User: The target is a DUF2642 domain-containing protein from Bacillus.

Target sequence: MGNFEGRRRLDGLREGDRINVFSGGDQIDGTGVFIRVEDGFLIWVDAAANINVTSLDVISVRRVV

Starting nanobody, numbered sequentially along the chain: QVQLQESGGGLVQAGGSLRLSCAASGSTSSIIYMGWYRQAPGKEREFVAAIFSSGVITYRDSVKGRFTISRDNAKNTVYLQMNSLKPEDTAVYYCAALTYLGGRYTRYWGQGTQVTVSS

Backbone model:
Amino acid sequence: MGNFEGRRRLDGLREGDRINVFSGGDQIDGTGVFIRVEDGFLIWVDAAANINVTSLDVISVRRVV
Amino acid sequence: QVQLQESGGGLVQAGGSLRLSCAASGSTSSIIYMGWYRQAPGKEREFVAAIFSSGVITYRDSVKGRFTISRDNAKNTVYLQMNSLKPEDTAVYYCAALTYLGGRYTRYWGQGTQVTVSS
């Protein structure tokens, strides 16, 4: 069960936003498309159209303007 | 299950236009996202454009202003209008759909349609 603080870290993202996702300072899986946050997990589609379910505890997310 | 069929590819001179179609069939009510990806020889597949069931649209920056994605919900069909085509747009274009059903996300691909832009 994800915590409320994890979901609040991404309150500025909306469905369809282009995002870059980083783990340990390295971008993972290219620029993707944000779907939503659920239970402390980022649900997103990566640059290769793979569905990713990634724990917010181990990543940073930046919106692409 | 969802099946996707692309059409509308072809050969066109630079500056020309093409319109791609992607018809979805099967369990289409669970589709939350339909989009277009493309792959040129020797390159990785890359995102082009997508439309969500909510109506939200997003594009790869390099195609904004030239490509337009749209949807006909009655036909479960998504279109990609490609204007001002450039040789670098040459690729196989793949339709993708994302479904959410029973707590599961599932991604489907079409077979691809070739777009060739000659200089």
């Amino acid at each position: 069960m994800g915590n409320f603080e994890g979901r609040r870290r991404l309150d500025g993202l909306r469905e369809g936003d282009r995002i870059n996702v980083f783990s340990g300072g390295d971008q993972i899986d290219g620029t993707g498309v944000f779907i939503r946050v659920e239970d402390g997990f980022l649900i997103w589609v990566d640059a290769a159209a793979n569905i990713n379910v990634t724990s917010l505890d181990v990543i940073s997310v930046r919106r692409v303007v | 299950q969802v099946q996707l069929q692309e059409s509308g590819g072809g050969l066109v001179q630079a500056g020309g236009s093409l319109r791609l179609s992607c018809a979805a069939s099967g369990s289409t009510s669970s589709i939350i996202y339909m989009g277009w990806y493309r792959q040129a020889p020797g390159k990785e597949r890359e995102f082009v454009a997508a439309i969500f069931s909510s109506g939200v649209i997003t594009y790869r920056d390099s195609v904004k202003g030239r490509f337009t994605i749209s949807r006909d919900n009655a036909k479960n069909t998504v279109y990609l209008q490609m204007n001002s085509l450039k040789p670098e747009d040459t690729a196989v274009y793949y339709c993708a759909a994302l479904t959410y059903l029973g707590g599961r996300y599932t991604r489907y691909w079409g077979q691809g349609t070739q777009v060739t832009v000659s200089s």

All structures and binding effects here are computed estimates, untested by experiment.

Binder Tyr33, in CDR1, only grazes target Val33 and Val45. Does phenylalanine in its place weaken binding?

Reply: No, predicted binding looks unaffected. Phe33 still grazes target Val33, suggesting that the hydroxyl adds little in this setting. The starting design remains the running best.

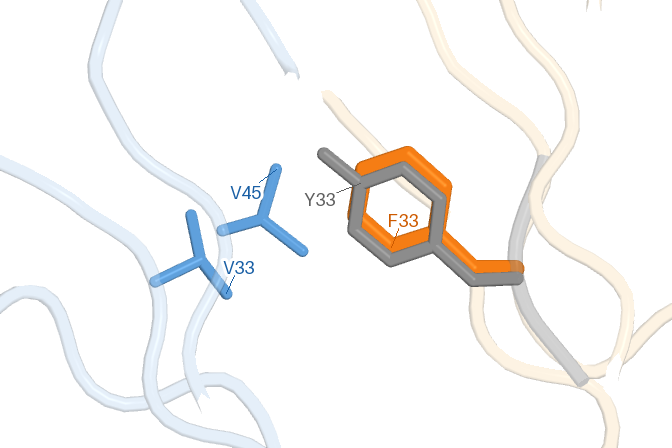
Phenylalanine (orange) in place of binder Tyr33 (gray), with target Val33 and Val45 (blue). Only one of the repeated predictions is pictured each time, with dashes for its possible hydrogen bonds; the text counts only contacts that most of the models share.

User: Binder Thr58 lies against target Gly16 and hydrogen-bonds to its backbone, while binder Tyr100 brushes target Arg36. With arginine in place of Thr58, asparagine in place of Tyr100 and isoleucine in place of Tyr33, would binding get stronger?

Reply: No, it is predicted to weaken instead. This variant cannot be placed reliably on the target, so there are no new contacts to explain the decline.

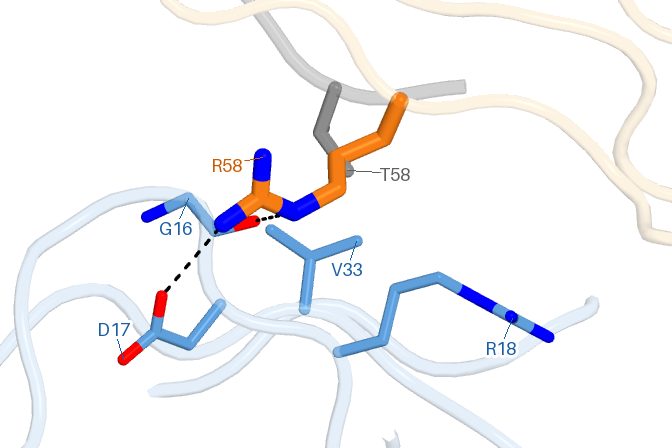
Arginine in place of binder Thr58, with target Gly16, Asp17, Arg18 and Val33.

User: In CDR3, Arg107 rests against target Ala49 and Ile51 and hydrogen-bonds to Asn50 and the Ala49 backbone. What would you anticipate from methionine in its place?

Reply: A large predicted improvement, making this the running best. Met107 gives up those contacts and settles against target Val45. A flexible, uncharged side chain probably suits this hydrophobic patch better than arginine, whose charge is costly to shield from water.

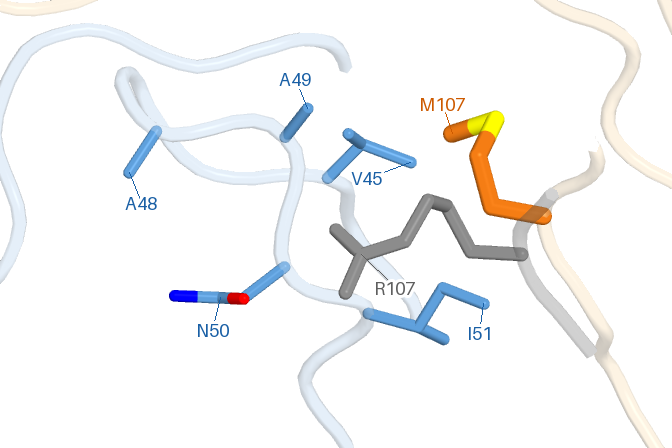
Methionine in place of binder Arg107, with target Val45, Ala49, Asn50 and Ile51.

User: Tyr105, also in CDR3, hydrogen-bonds to target Arg36 and lies against Ile43 and Ile51. Would you expect valine in its place to help engagement?

Reply: No, it is predicted to hinder engagement severely. Val105 retains only the contact with target Ile51. It has no hydroxyl to offer Arg36 and seems too short to span both isoleucines.

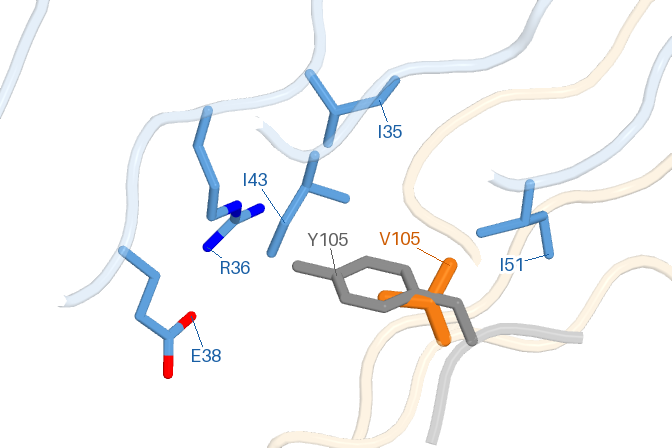
Valine in place of binder Tyr105, with target Arg36, Ile43 and Ile51.

User: In the running best, Tyr33 leans on target Ile35 and Val45, Gly102 has no steady partner, and Tyr105 bonds to target Arg36. How does the interaction change with phenylalanine in place of both tyrosines and serine in place of Gly102?

Reply: The modeled interaction is diminished. Phe105 touches target Ile35, Ile43 and Ile51 but lacks the bond to Arg36. Binder Phe33 keeps only target Ile35, and Ser102 finds no lasting contact. The missing hydrogen bond may matter, though no swap is isolated here.

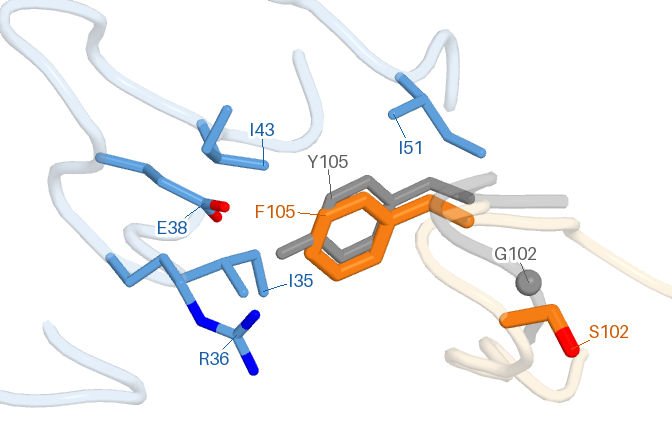
Phenylalanine in place of binder Tyr105 and serine in place of Gly102, with target Ile35, Arg36, Ile43 and Ile51.

User: Binder Val56 skims target Glu15 and Gly16, while Tyr100 and Tyr105 both now hydrogen-bond to target Arg36. Is a variant with histidine in place of Val56, alanine in place of Tyr100 and valine in place of Tyr105 worth pursuing?

Reply: No, it is predicted to bind far worse. His56 bonds to the backbone of target Glu15 and meets Gly16, but the bonds to Arg36 and the Ile43 contact vanish. Binder Thr58 also loses target Arg18. Val105 is very damaging alone, so it could explain much of this.

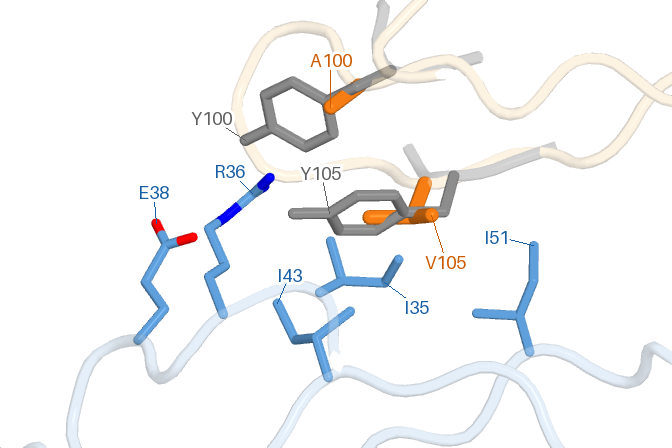
Valine in place of binder Tyr105 and alanine in place of Tyr100, with target Arg36, Ile43 and Ile51.

User: Binder Met34 in CDR1 and Ile57 in CDR2 make no steady target contact, and Thr106 in CDR3 grazes target Ile51. Do isoleucine in place of Met34, leucine in place of Ile57 and serine in place of Thr106 weaken binding?

Reply: No, they strengthen predicted binding, and all three join Met107 in the running best. Their own contacts are unchanged, but binder Leu98 gains target Val45, and Met107 gains target Ile51. The effect may be indirect, through how the loops sit, and cannot be credited to one swap.

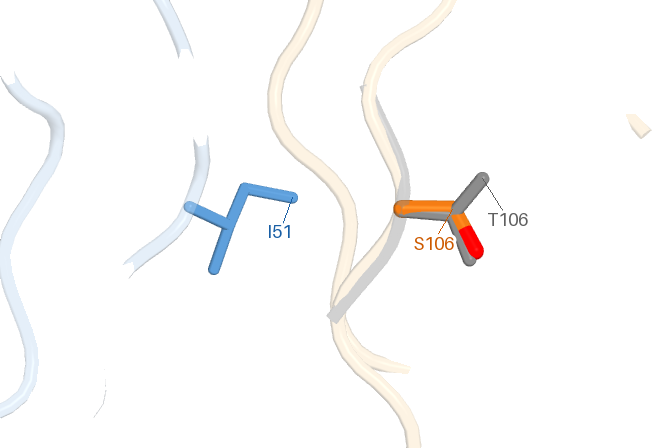
Serine in place of binder Thr106, with target Ile51.

User: Binder Tyr33 contacts target Ile35 and Val45, Ser54 hydrogen-bonds to target Glu15, and Met107 covers target Val45 and Ile51. With valine in place of Tyr33, histidine in place of Ser54 and isoleucine in place of Met107, would binding get stronger?

Reply: No, it is expected to weaken greatly. No trustworthy bound arrangement emerges, so the cause is uncertain, although every swap alters a residue that touches the target.

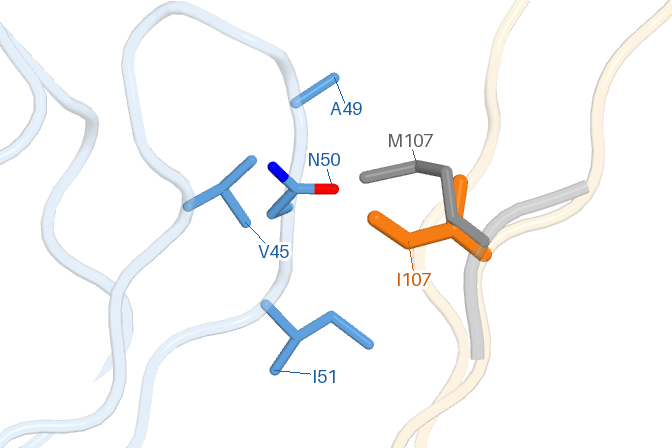
Isoleucine in place of binder Met107, with target Val45, Ala49, Asn50 and Ile51.

User: In CDR2, Ser54 bonds to target Glu15, Val56 skims target Glu15 and Gly16, and Tyr59 brushes target Arg18. What would you anticipate from glycine in place of Ser54, tyrosine in place of Val56 and aspartate in place of Tyr59?

Reply: A steep predicted decline. Gly54 loses the bond, while Tyr56 and Asp59 merely brush the target. Binder Thr58 no longer nestles against target Gly16 and Arg18. Binder Tyr105 gains target Ile35, Met107 gains target Ala49, and binder Arg60 is no longer near the like charge of target Arg18, but a looser CDR2 apparently outweighs all that.

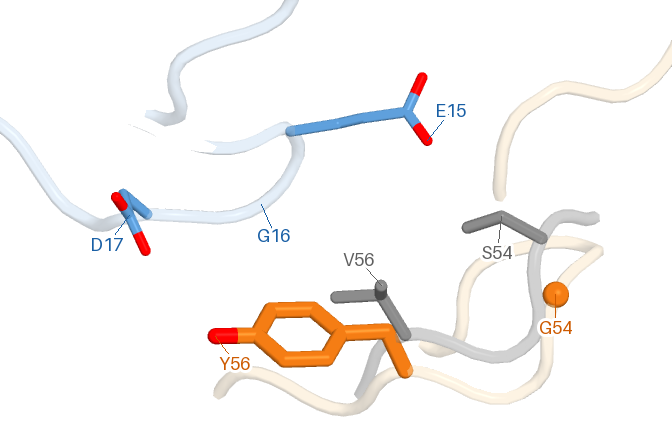
Tyrosine in place of binder Val56 and glycine in place of Ser54, with target Glu15, Gly16 and Asp17.

User: Binder Ile34 and Gly102 lack steady target contacts, and Ser106 grazes target Ile51. Would you expect methionine in place of Ile34, arginine in place of Gly102 and asparagine in place of Ser106 to help engagement?

Reply: No, they are predicted to hinder it. The new residues add no contacts, while binder Leu98 loses target Val45 and Met107 loses target Ile51. This reverses the earlier gains, hinting that position 34 or 106 supports that packing.

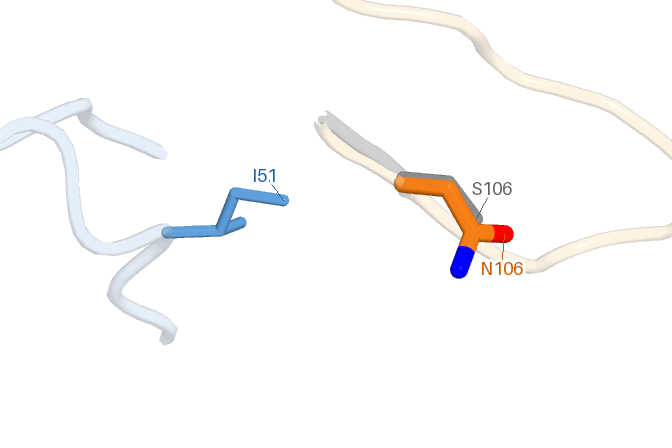
Asparagine in place of binder Ser106, with target Ile51.

User: Binder Met107 sits against target Val45 and Ile51. How does valine in its place alter the interaction?

Reply: The computed interaction is greatly diminished. Val107 keeps target Ile51 but loses Val45. Being hydrophobic seems insufficient without methionine's reach.

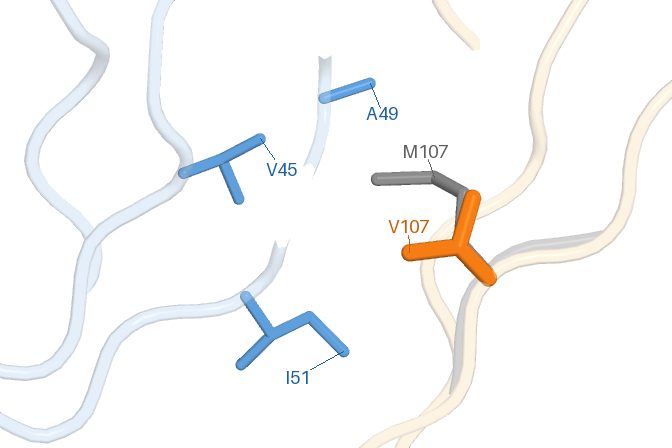
Valine in place of binder Met107, with target Val45, Ala49 and Ile51.

User: Binder Leu98 in CDR3 contacts target Ile35, Val45 and Ile51. Binder Thr28 has no steady partner, and Ser106 grazes target Ile51. Is a variant with isoleucine in place of Thr28, serine in place of Leu98 and threonine in place of Ser106 worth pursuing?

Reply: No, its predicted binding is far worse. Ser98 only skims leucine's partners, and Ile28 and Thr106 add no contacts. Binder Tyr33 and Phe52 lose target Ile35, although binder Ile32 picks it up and Met107 gains target Ala49. The likeliest cause is a small polar residue leaving the hydrophobic patch poorly covered.

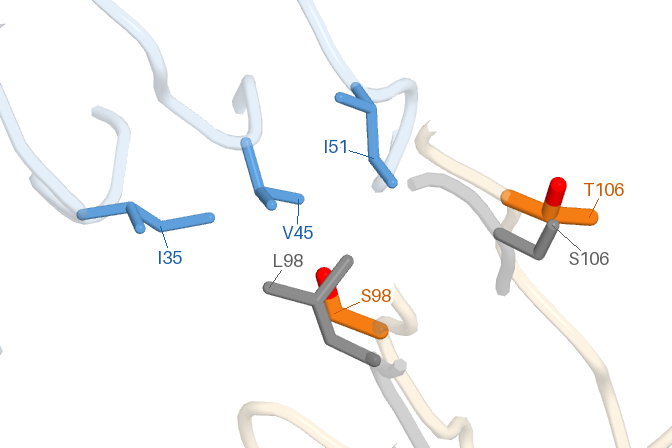
Serine in place of binder Leu98 and threonine in place of Ser106, with target Ile35, Val45 and Ile51.

User: Binder Tyr33 rests on target Ile35 and Val45. Does aspartate in its place weaken binding?

Reply: Yes, in the predictions it does. Asp33 hardly reaches target Ile35, which binder Ile32 now contacts. A short, charged side chain is probably a poor substitute for a ring on this nonpolar surface.

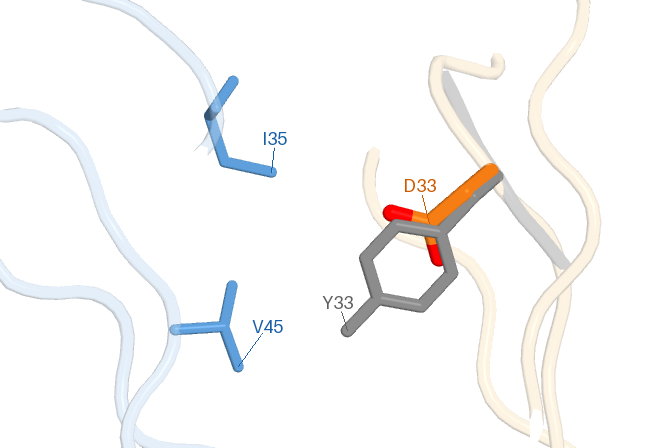
Aspartate in place of binder Tyr33, with target Ile35 and Val45.

User: Take that same binder Tyr33, along with Ile34, which has no steady target contact, and Ser106, which brushes target Ile51. With phenylalanine, methionine and threonine in their respective places, would binding get stronger?

Reply: No, it is predicted to weaken instead. Phe33 keeps target Ile35 and Val45, and the other swaps leave their own contacts unchanged. Yet binder Leu98 again loses target Val45, and Met107 loses target Ile51. Since phenylalanine is neutral in the starting design, the reversions at 34 and 106 are the likelier cause.

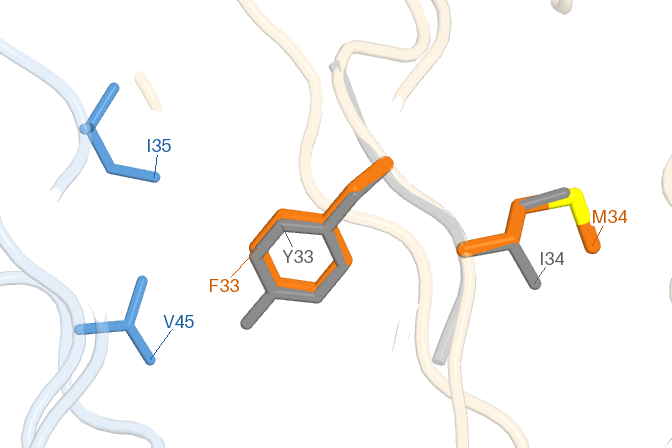
Phenylalanine in place of binder Tyr33 and methionine in place of Ile34, with target Ile35 and Val45.

User: Binder Ser54 bonds to target Glu15, Tyr105 bonds to target Arg36, and Ser106 skims target Ile51. Would you expect tyrosine in place of Ser54, tryptophan in place of Tyr105 and leucine in place of Ser106 to help engagement?

Reply: No, predicted engagement falls sharply. Trp105 spreads over target Ile35, Arg36, Ile43 and Ile51 without the hydrogen bond. Binder Tyr54 only grazes target Glu15, as Leu106 does target Ile51. Extra bulk apparently fails to make up for the lost polar contacts.

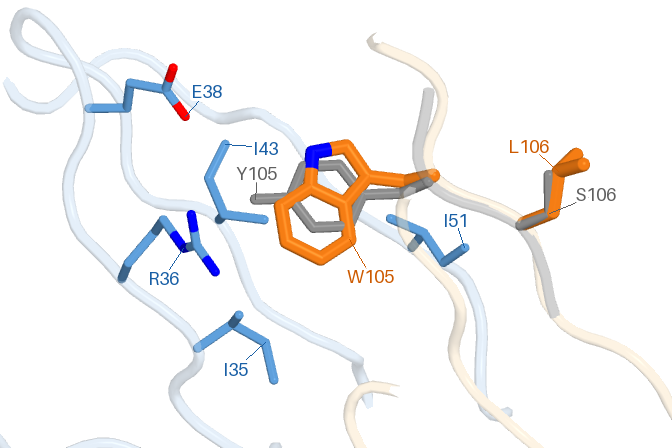
Tryptophan in place of binder Tyr105 and leucine in place of Ser106, with target Ile35, Arg36, Ile43 and Ile51.

User: Binder Met107 spans target Val45 and Ile51. Is a variant with tyrosine in its place worth pursuing?

Reply: No, it is predicted to bind far worse. Tyr107 touches target Val45, Ala49 and Ile51, but binder Leu98 loses target Val45, and Thr58 no longer lies snugly against target Gly16. The rigid ring may crowd the patch and shift the binder, so reach alone seems insufficient too.

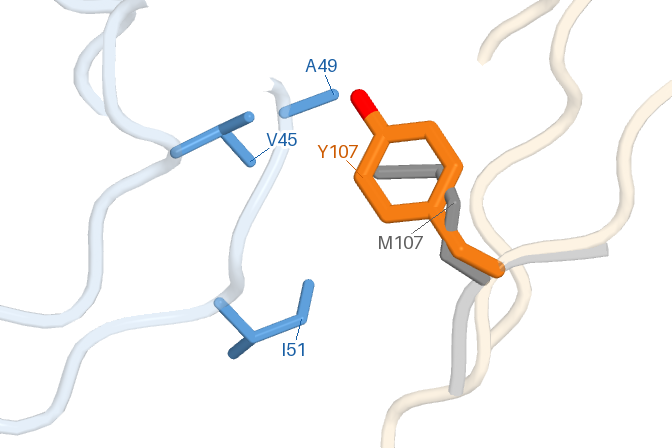
Tyrosine in place of binder Met107, with target Val45, Ala49 and Ile51.

User: Which design is best overall?

Reply: The one with isoleucine in place of Met34, leucine in place of Ile57, serine in place of Thr106 and methionine in place of Arg107. It is predicted to bind far better than the start, with a confidently modeled interface.

Final sequence: QVQLQESGGGLVQAGGSLRLSCAASGSTSSIIYIGWYRQAPGKEREFVAAIFSSGVLTYRDSVKGRFTISRDNAKNTVYLQMNSLKPEDTAVYYCAALTYLGGRYSMYWGQGTQVTVSS

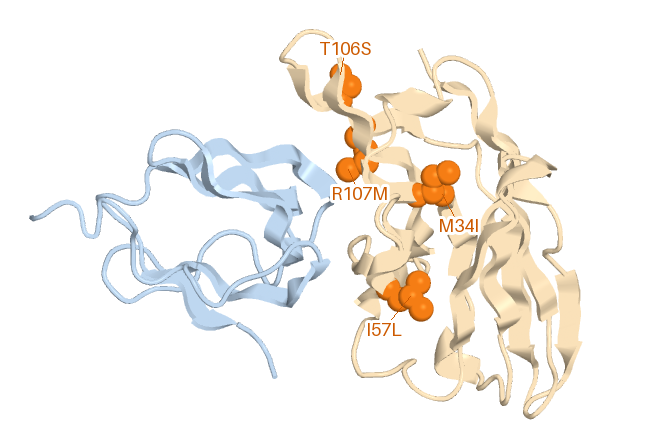
The final complex, with the target pale blue, the binder pale orange and side chains that differ from the start as orange spheres.

User: What does this target want from a binder?

Reply: The predictions favor well-fitted nonpolar cover for Ile35, Val45 and Ile51 on the target's strands. In the binder, that means an aromatic ring at 33, leucine at 98 and a long, flexible methionine at 107. Ile34, Leu57 and Ser106 appear to help indirectly as a group.

They also favor keeping the surrounding hydrogen bonds: binder Tyr105 to target Arg36, with its ring over target Ile43 and Ile51, binder Ser54 to target Glu15, and binder Thr58 to the target's Gly16 backbone. The evidence for 54, 58 and 98 comes only from combined swaps. Binder Phe47 and Phe52 against target Val33, and binder Tyr37 and Trp109 against target Ala49, round out the interface, though no variant tests them.

The predictions argue against arginine, valine or tyrosine at 107, valine at 105 and aspartate at 33, and more tentatively against a small polar residue at 98 or trading hydrogen bonds for bulk.